Nanobody design against a mannose-6-phosphate isomerase type II C-terminal domain-containing protein

Target, from the Parcubacteria group: MEHEIKKETRPWGEFVQYVFNEKCTVKIITVKKGEELSLQSHENRDELWVAIDNDLKVELDGREIFPKREDIVFIPRKSKHRLSAPNKKGRILEVSFGDFDEKDEIRYEDKYGRK

Starting nanobody: QVQLQESGGGLVQAGGSLTLSCAVSGLTISFVTMGWFRQAPGKEREFVAAIVGIGGSTYYTDSVKGRFTISRDNAKNTVFLQMNSLKPEDTAVYYCAADALASKYPSTNPNEYNYWGQGTQVTVSS

In silico complex, binder last:
């Protein structure tokens, strides 16, 4: 199935379509100032991370990414990634494609001792 | 694993044309910024062209505008660089790259791109 992010202009404004008629799980993740998620990967799903706020940091396969509001970071399956908010509280909208399985998670580092 | 594989390089006479292809696996090209970079002997890797995931807009370095066209086939997960009116100064190793960050405008800095192919040689003779 072809996946495409579409941006369309209308007389009233515009929209960006992230997903079209596909099974997915969508959530907003809020990270407190100075906090971080686990460094993790998932075997069987890809994700899109849409920055709601500025000043987030994304680690992806050893590279640091600093998205601005409305930027998108693609998280491929099997890739090591971590979201953090080093300077202030921040939010990301997460689109997980297909069936979401919480057991499909490998944690490599966890500041809070979870594994 | 994300893998990018370039093909289509070769030797061509000035004024000629080549089409480069980049087959991608492990990453959906329509969600990211895909770019072409090139490196001539003794020079730094430089930006050639990009196609952004959001909206599919294309961008080119000045020296190739009007001669090169970047495109993609999302169904085949493949990116192309059509190179027309080739000049000897276009001689380089051409690299396909992917930037997992999809912004309104593509980065022209190679250090911003997460994933890279191994490159394909393009040689333009006089």
């Amino acid at each position: 199935m072809e996946h495409e992010i579409k941006k369309e202009t209308r007389p009233w404004g515009e929209f960006v379509q992230y997903v079209f008629n596909e099974k997915c799980t969508v959530k907003i993740i809020t990270v407190k100032k100075g906090e971080e998620l686990s460094l993790q990967s998932h075997e069987n799903r890809d994700e899109l991370w849409v920055a709601i706020d500025n000043d987030l940091k994304v680690e992806l396969d050893g590279r640091e990414i600093f998205p601005k509001r409305e930027d998108i970071v693609f998280i491929p399956r099997k890739s090591k990634h971590r979201l953090s908010a080093p300077n202030k509280k921040g939010r990301i909208l997460e689109v997980s494609f297909g069936d979401f399985d919480e057991k499909d998670e490998i944690r490599y580092e966890d500041k809070y001792g979870r594994k | 694993q994300v893998q990018l594989q370039e093909s289509g390089g070769g030797l061509v006479q000035a004024g000629g044309s080549l089409t480069l292809s980049c087959a991608v696996s492990g990453l959906t090209i329509s969600f990211v910024t895909m770019g072409w970079f090139r490196q001539a002997p003794g020079k730094e890797r430089e930006f050639v062209a990009a196609i952004v995931g959001i909206g599919g807009s294309t961008y080119y370095t000045d020296s190739v505008k009007g001669r090169f066209t970047i495109s993609r086939d999302n169904a085949k997960n493949t990116v192309f660089l059509q190179m027309n009116s080739l000049k000897p100064e276009d001689t380089a190793v051409y690299y396909c790259a992917a930037d997992a960050l999809a912004s309104k405008y593509p980065s022209t800095n190679p250090n911003e791109y997460n994933y890279w192919g191994q490159g394909t040689q393009v040689t333009v003779s006089s």

The site is a patch of strands and loops with hydrophobic residues at its center. The nanobody's CDR1 rests on target Phe74, with binder Phe31 also reaching Ile5, Leu48 and Phe97. CDR2 meets target Ile5, Lys7 and Ile72. CDR3 pairs backbone to backbone with target Ile72 and Phe74, near the charged Asp61, Arg63 and Asp71.

All structures and outcomes here come from computation, not observation. Numbering is sequential along each chain, without an antibody scheme. Each candidate is made from, and compared with, the baseline: the best design so far.

1. The first candidate has proline in place of Thr28, a CDR1 residue that only grazes target His3, Asp46 and Phe74. The modelled interface improves, and this becomes the baseline. Proline packs against Phe74, although binder Val32 loses that contact and binder Tyr115 loses its hydrogen bond to target Asp61. The nonpolar ring probably suits the aromatic surface and may stiffen the loop.

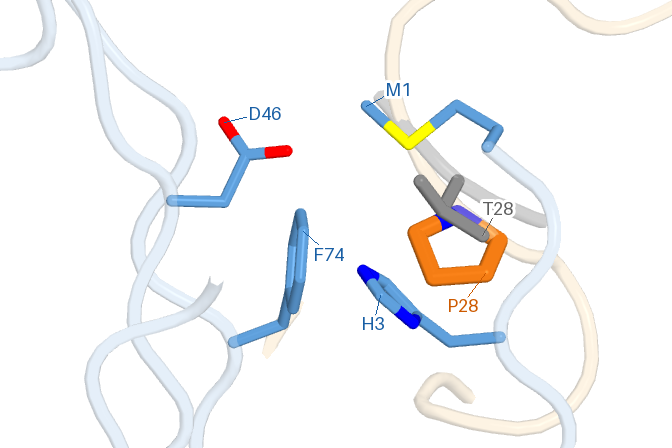
Proline (orange) in place of Thr28 (gray), with target His3, Asp46 and Phe74 (blue). Each close-up shows one of several predicted models, with close polar atoms joined by dashes; some don't hold up in repeat predictions, and the text doesn't count them.

2. Serine goes in place of Ala102 in CDR3, which packs on target Ile72 and shares a backbone hydrogen bond with it. The candidate ranks higher and the swap is kept. Serine makes the same contacts, so they leave the gain unexplained.

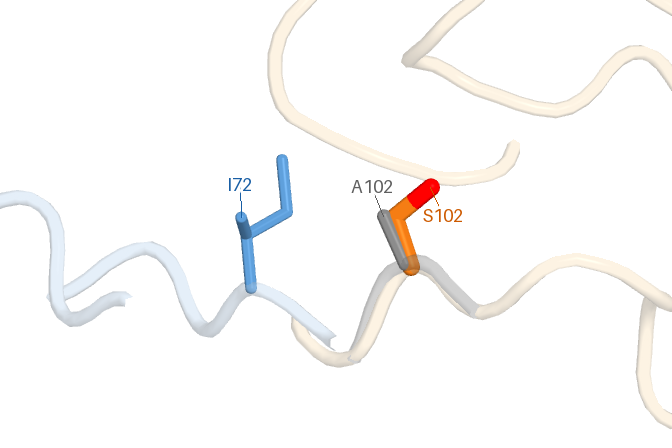
Serine in place of Ala102, beside target Ile72.

3. This candidate puts tyrosine in place of Phe31, whose ring lies against target His3, Glu4, Ile5, Leu48, Phe74 and Phe97. Predicted affinity is about the same, so the baseline stands. Tyrosine keeps that packing and adds hydrogen bonds to the backbone of target Glu4 and Tyr18. These may only repay the cost of taking a hydroxyl out of water.

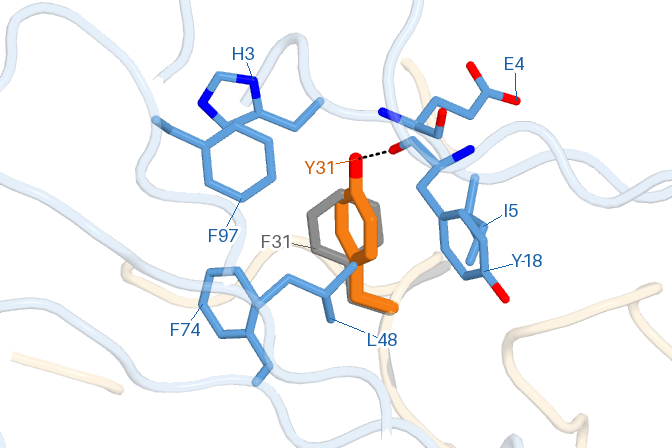
Tyrosine in place of Phe31, among target Glu4, Ile5, Tyr18, Leu48, Phe74 and Phe97.

4. CDR3 takes leucine in place of Ala100 and aspartate in place of Glu112. Both old residues hydrogen-bond through their backbones, Ala100 to target Phe74 and Glu112 to target Arg63. Predicted affinity is higher, and both swaps enter the baseline. The backbone bonds remain, while leucine packs on target Leu60, Phe74 and Pro76, the last no longer touched by binder Val2. Aspartate adds a salt bridge to Arg63. Either hydrophobic burial or charge pairing could account for the gain.

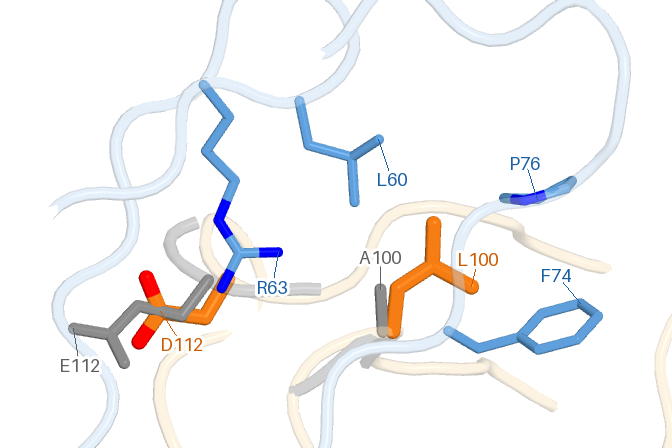
Leucine in place of Ala100 and aspartate in place of Glu112, with target Leu60, Arg63, Phe74 and Pro76.

5. Four swaps come together: tyrosine in place of Phe31, valine in place of Ile54, phenylalanine in place of Leu100 and lysine in place of Asp112. On the target, Phe31 sits in its hydrophobic patch, Ile54 touches Ile5, Lys7, Val16 and Ile72, Leu100 covers Leu60, Phe74 and Pro76, and Asp112 pairs with Arg63. The modelled interface deteriorates, and the swaps are dropped. Tyrosine and valine preserve their packing, but phenylalanine no longer packs on Phe74, and lysine gives up the salt bridge and brings positive charge near Arg63. The two CDR3 changes are plausible causes, though neither is isolated.

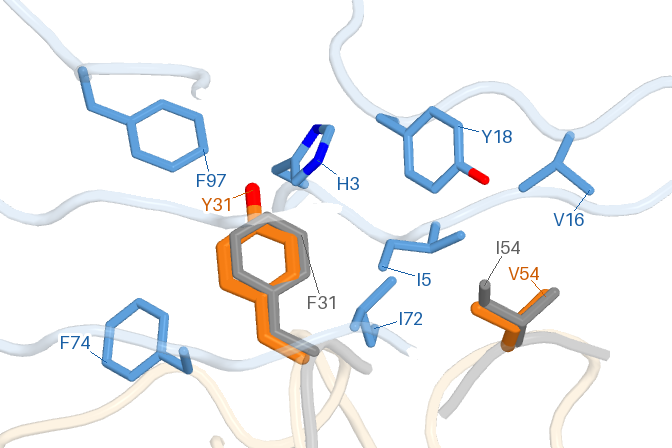
Tyrosine in place of Phe31 and valine in place of Ile54, with target Ile5, Val16, Ile72, Phe74 and Phe97.

6. Valine in place of Ile54 is now tried alone, at the CDR2 position contacting target Ile5, Lys7, Val16 and Ile72. The ranking is essentially unchanged, and isoleucine stays. Valine reaches the same residues, suggesting that a slightly smaller branched side chain is enough.

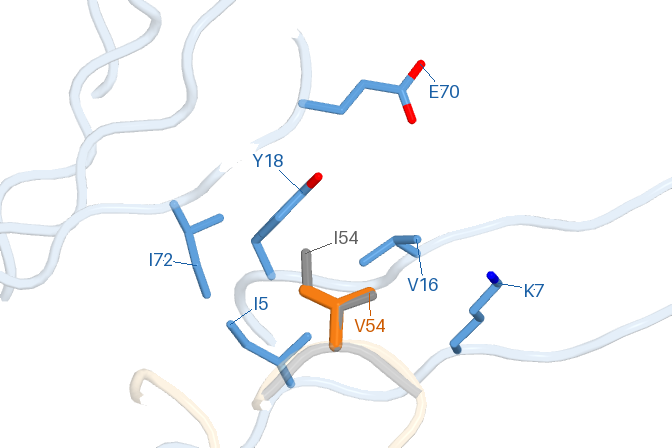
Valine in place of Ile54, near target Ile5, Lys7, Val16 and Ile72.

7. This candidate has leucine in place of both Ile54 and Gly55, isoleucine in place of Leu101, and phenylalanine in place of Asn111. Ile54 holds the contacts just described, and Leu101 packs on target Ile65, Pro67 and Asp71. Gly55 merely brushes target Lys7, as Asn111 does Arg63. It ranks far lower and is discarded. Leu54 loses Lys7 and Ile72, Leu55 takes up Lys7, Ile101 loses Asp71, and Phe111 finds no stable partner. Side-chain shape may matter as much as hydrophobicity, but no single swap can be blamed.

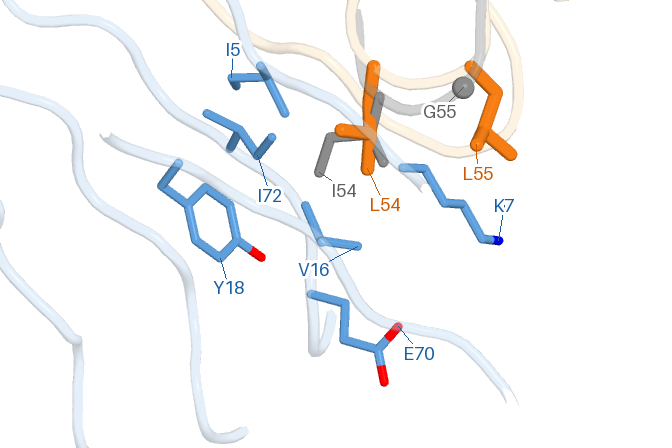
Leucine in place of Ile54 and of Gly55, with target Ile5, Lys7, Val16 and Ile72.

8. Tyrosine in place of Phe31 is paired with aspartate in place of Asn111. The old ring packs on target His3, Ile5, Leu48, Phe74 and Phe97, while the asparagine hardly meets target Arg63. The modelled interface holds level, and neither swap is adopted. Tyrosine bonds to the backbone of target Tyr18. Aspartate bonds to Arg63 through its own backbone but forms no salt bridge, which may be why the added charge brings no evident benefit.

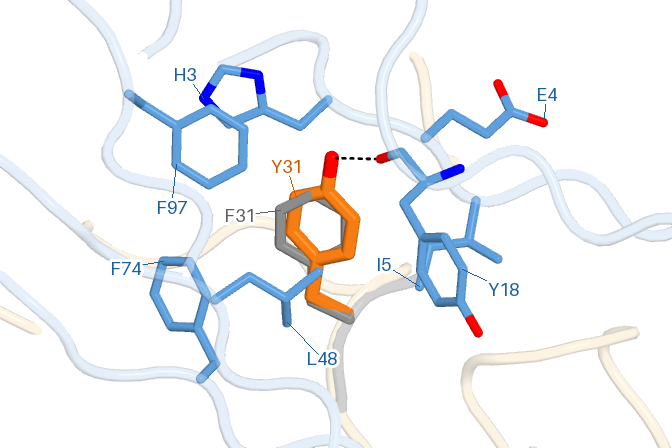
Tyrosine in place of Phe31, with target His3, Ile5, Tyr18, Leu48, Phe74 and Phe97.

9. Next comes tryptophan in place of Ile54, which nestles against target Ile5, Lys7, Val16 and Ile72. Predicted affinity is far lower, so isoleucine remains. Tryptophan touches the same residues, but contacts disappear elsewhere: binder Ser30 with the target's Ile5 backbone, Ser102 with target Ile72, and the Asp112 backbone with target Arg63. The bulky ring probably pushes the nanobody out of its close fit.

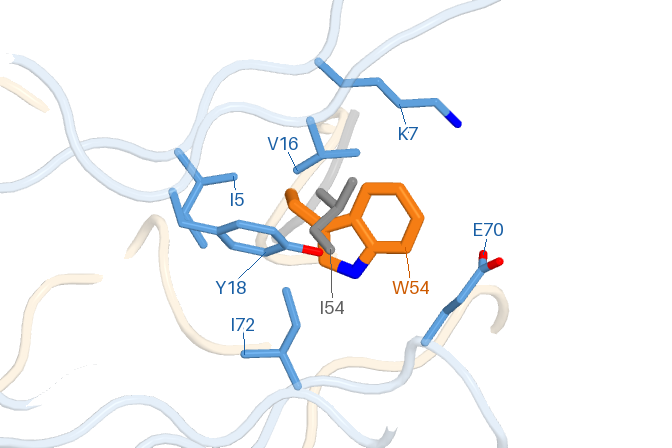
Tryptophan in place of Ile54, beside target Ile5, Lys7, Val16 and Ile72.

10. Valine in place of Ile54, on the target's Ile5 and Ile72 patch, accompanies glutamate in place of Leu100, which packs on target Leu60, Phe74 and Pro76. The modelled interface deteriorates sharply, and the baseline is retained. Valine keeps its contacts and was neutral alone, which points to glutamate. It gains a salt bridge to target Arg63, but loses packing on Phe74 and Pro76 and sits near the like charge of target Asp61. The bridge apparently cannot make up for those costs.

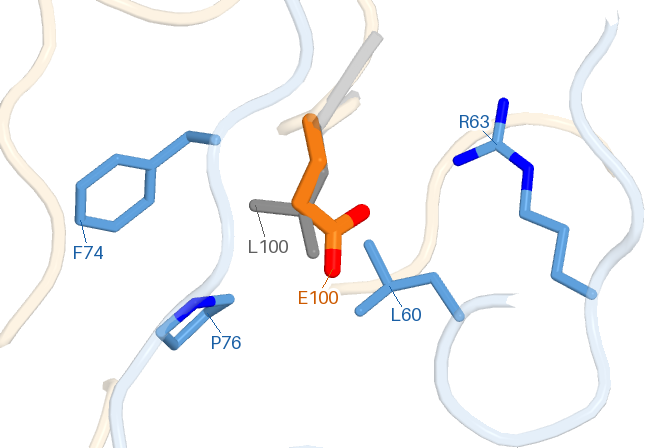
Glutamate in place of Leu100, with target Leu60, Arg63, Phe74 and Pro76.

11. The swaps here are glutamate in place of Ile54, whose partners include target Lys7 and Ile72, and leucine in place of Asp112, which pairs with target Arg63. This candidate ranks lower and is set aside. Glutamate forms a salt bridge with Lys7 but leaves Ile72, as does binder Ser102's packing, and leucine makes no lasting contact. Lost packing, the lost Arg63 pairing or both may outweigh the new bridge.

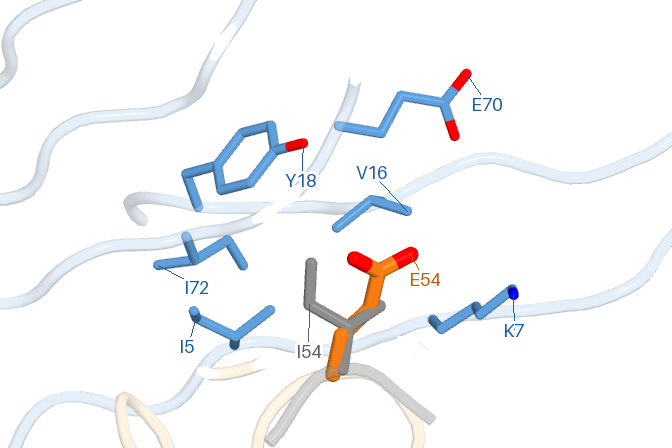
Glutamate in place of Ile54, near target Ile5, Lys7, Val16 and Ile72.

12. This candidate combines tyrosine in place of Phe31, proline in place of Gly53, leucine in place of Asp99 and glycine in place of Asn111. Phe31 occupies its usual patch and Gly53 has no stable contact. Asp99 forms a salt bridge with target Arg63, which Asn111 only skims. The modelled interface improves, and all four swaps join the baseline. Proline packs on target Ile72, and glycine's backbone bonds to Arg63. Tyrosine trades packing on target His3 for a bond to the Tyr18 backbone, while Leu99 has no steady partner. Tyrosine alone was neutral earlier, so added cover on Ile72 or altered loop shapes are plausible explanations, though credit cannot be assigned.

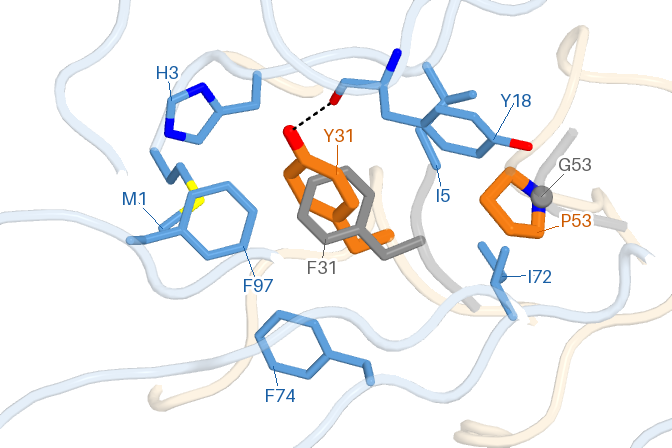
Tyrosine in place of Phe31 and proline in place of Gly53, with target Ile5, Tyr18, Ile72, Phe74 and Phe97.

13. Glycine goes in place of Ser103, which hydrogen-bonds to target Asp71. Predicted affinity hardly moves, and serine is retained. Glycine has only a glancing contact with Asp71, so the bond seems to contribute little, perhaps because water can replace it.

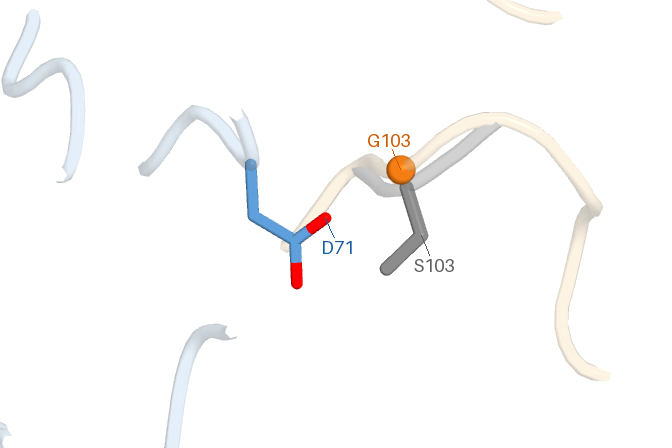
Glycine in place of Ser103, beside target Asp71.

14. Lysine in place of Pro28 comes with valine in place of Leu100. Both old residues pack on target Phe74, and the leucine also on Leu60 and Pro76. The candidate ranks lower, leaving the baseline intact. Lysine only grazes Phe74, and valine falls short of Pro76, which binder Val2 picks up. Each swap thins its position's hydrophobic contact, and either could be responsible.

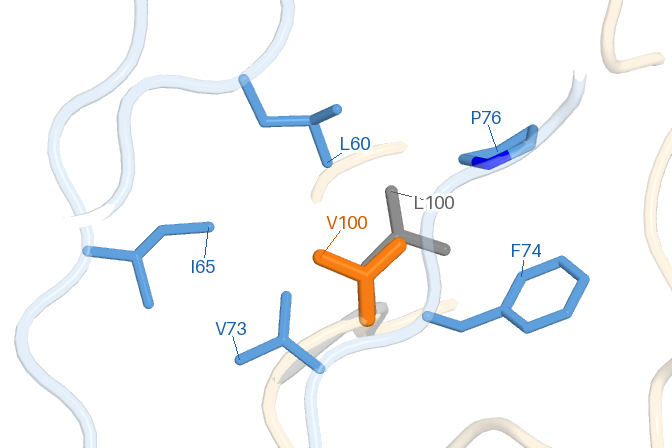
Valine in place of Leu100, with target Leu60, Phe74 and Pro76.

15. CDR3 receives threonine in place of Leu100, which spans target Leu60, Phe74 and Pro76, and valine in place of Ser102, which lies on target Ile72. Predicted affinity is lower, and neither swap is kept. Both backbone bonds survive, but threonine packs only on Leu60. Valine still touches Ile72 while binder Pro53 no longer does. A short, polar residue at 100 or crowding at 102 could explain the loss.

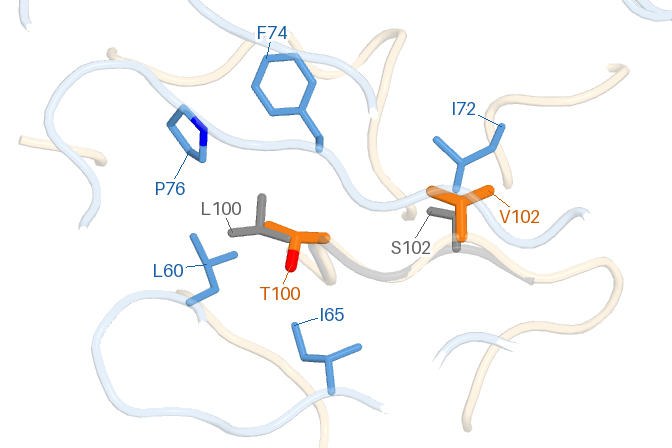
Threonine in place of Leu100 and valine in place of Ser102, with target Leu60, Ile72, Phe74 and Pro76.

16. Serine goes in place of Gly111, whose backbone hydrogen-bonds to target Arg63. The two designs rank about equally, and glycine stays. Serine makes the same bond, consistent with a contact that needs no side chain.

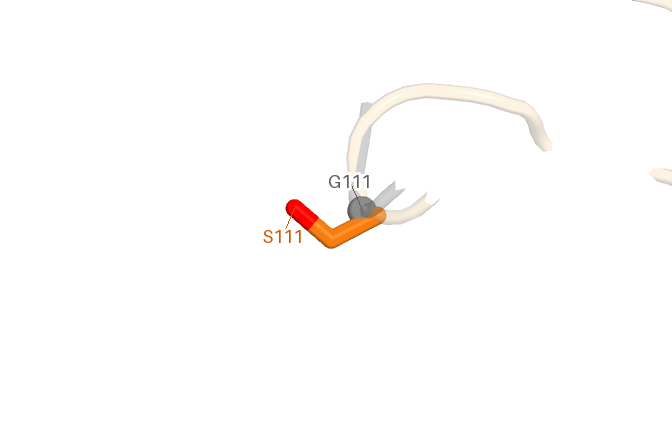
Serine in place of Gly111, with no target residue close enough to be drawn.

The best design overall is candidate 12, carrying Pro28, Tyr31, Pro53, Leu99, Leu100, Ser102, Gly111 and Asp112. It ranks far higher than the starting nanobody, and its interface is predicted with confidence.

Final nanobody: QVQLQESGGGLVQAGGSLTLSCAVSGLPISYVTMGWFRQAPGKEREFVAAIVPIGGSTYYTDSVKGRFTISRDNAKNTVFLQMNSLKPEDTAVYYCAALLLSSKYPSTNPGDYNYWGQGTQVTVSS

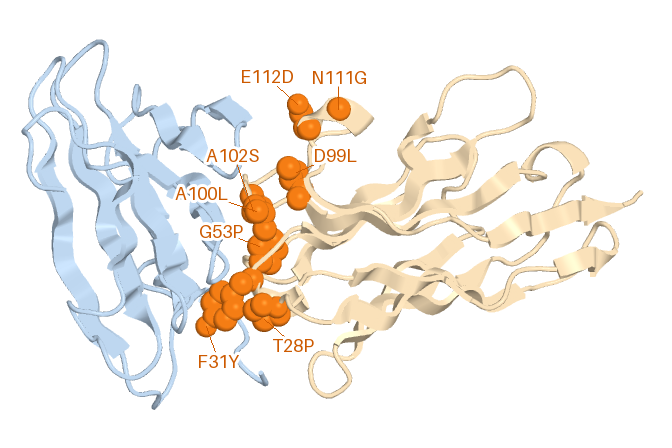
The final complex, with the target in pale blue, the nanobody in pale orange and side chains that differ from the start as orange spheres.

The predictions favor close nonpolar packing around target Phe74 and Ile72, alongside backbone pairing from binder positions 100 and 102. In the binder, they favor proline at 28, phenylalanine or tyrosine at 31, and a compact branched residue, isoleucine or valine, at 54. Leucine at 100 spans target Leu60, Phe74 and Pro76, and every candidate replacing it ranks lower, though always with other swaps present. Serine is preferred to alanine at 102. Pro53 and Leu101 add packing, but their separate contributions are untested.

The polar edge looks more forgiving, with serine or glycine serving at 103 and 111. Aspartate at 112 is worth keeping tentatively, although the final model holds target Arg63 through the backbones of binder Gly111 and Tyr113. The predictions argue against a bulky ring at 54, and against trading hydrophobic packing for a charge, especially at 100, even when a salt bridge forms.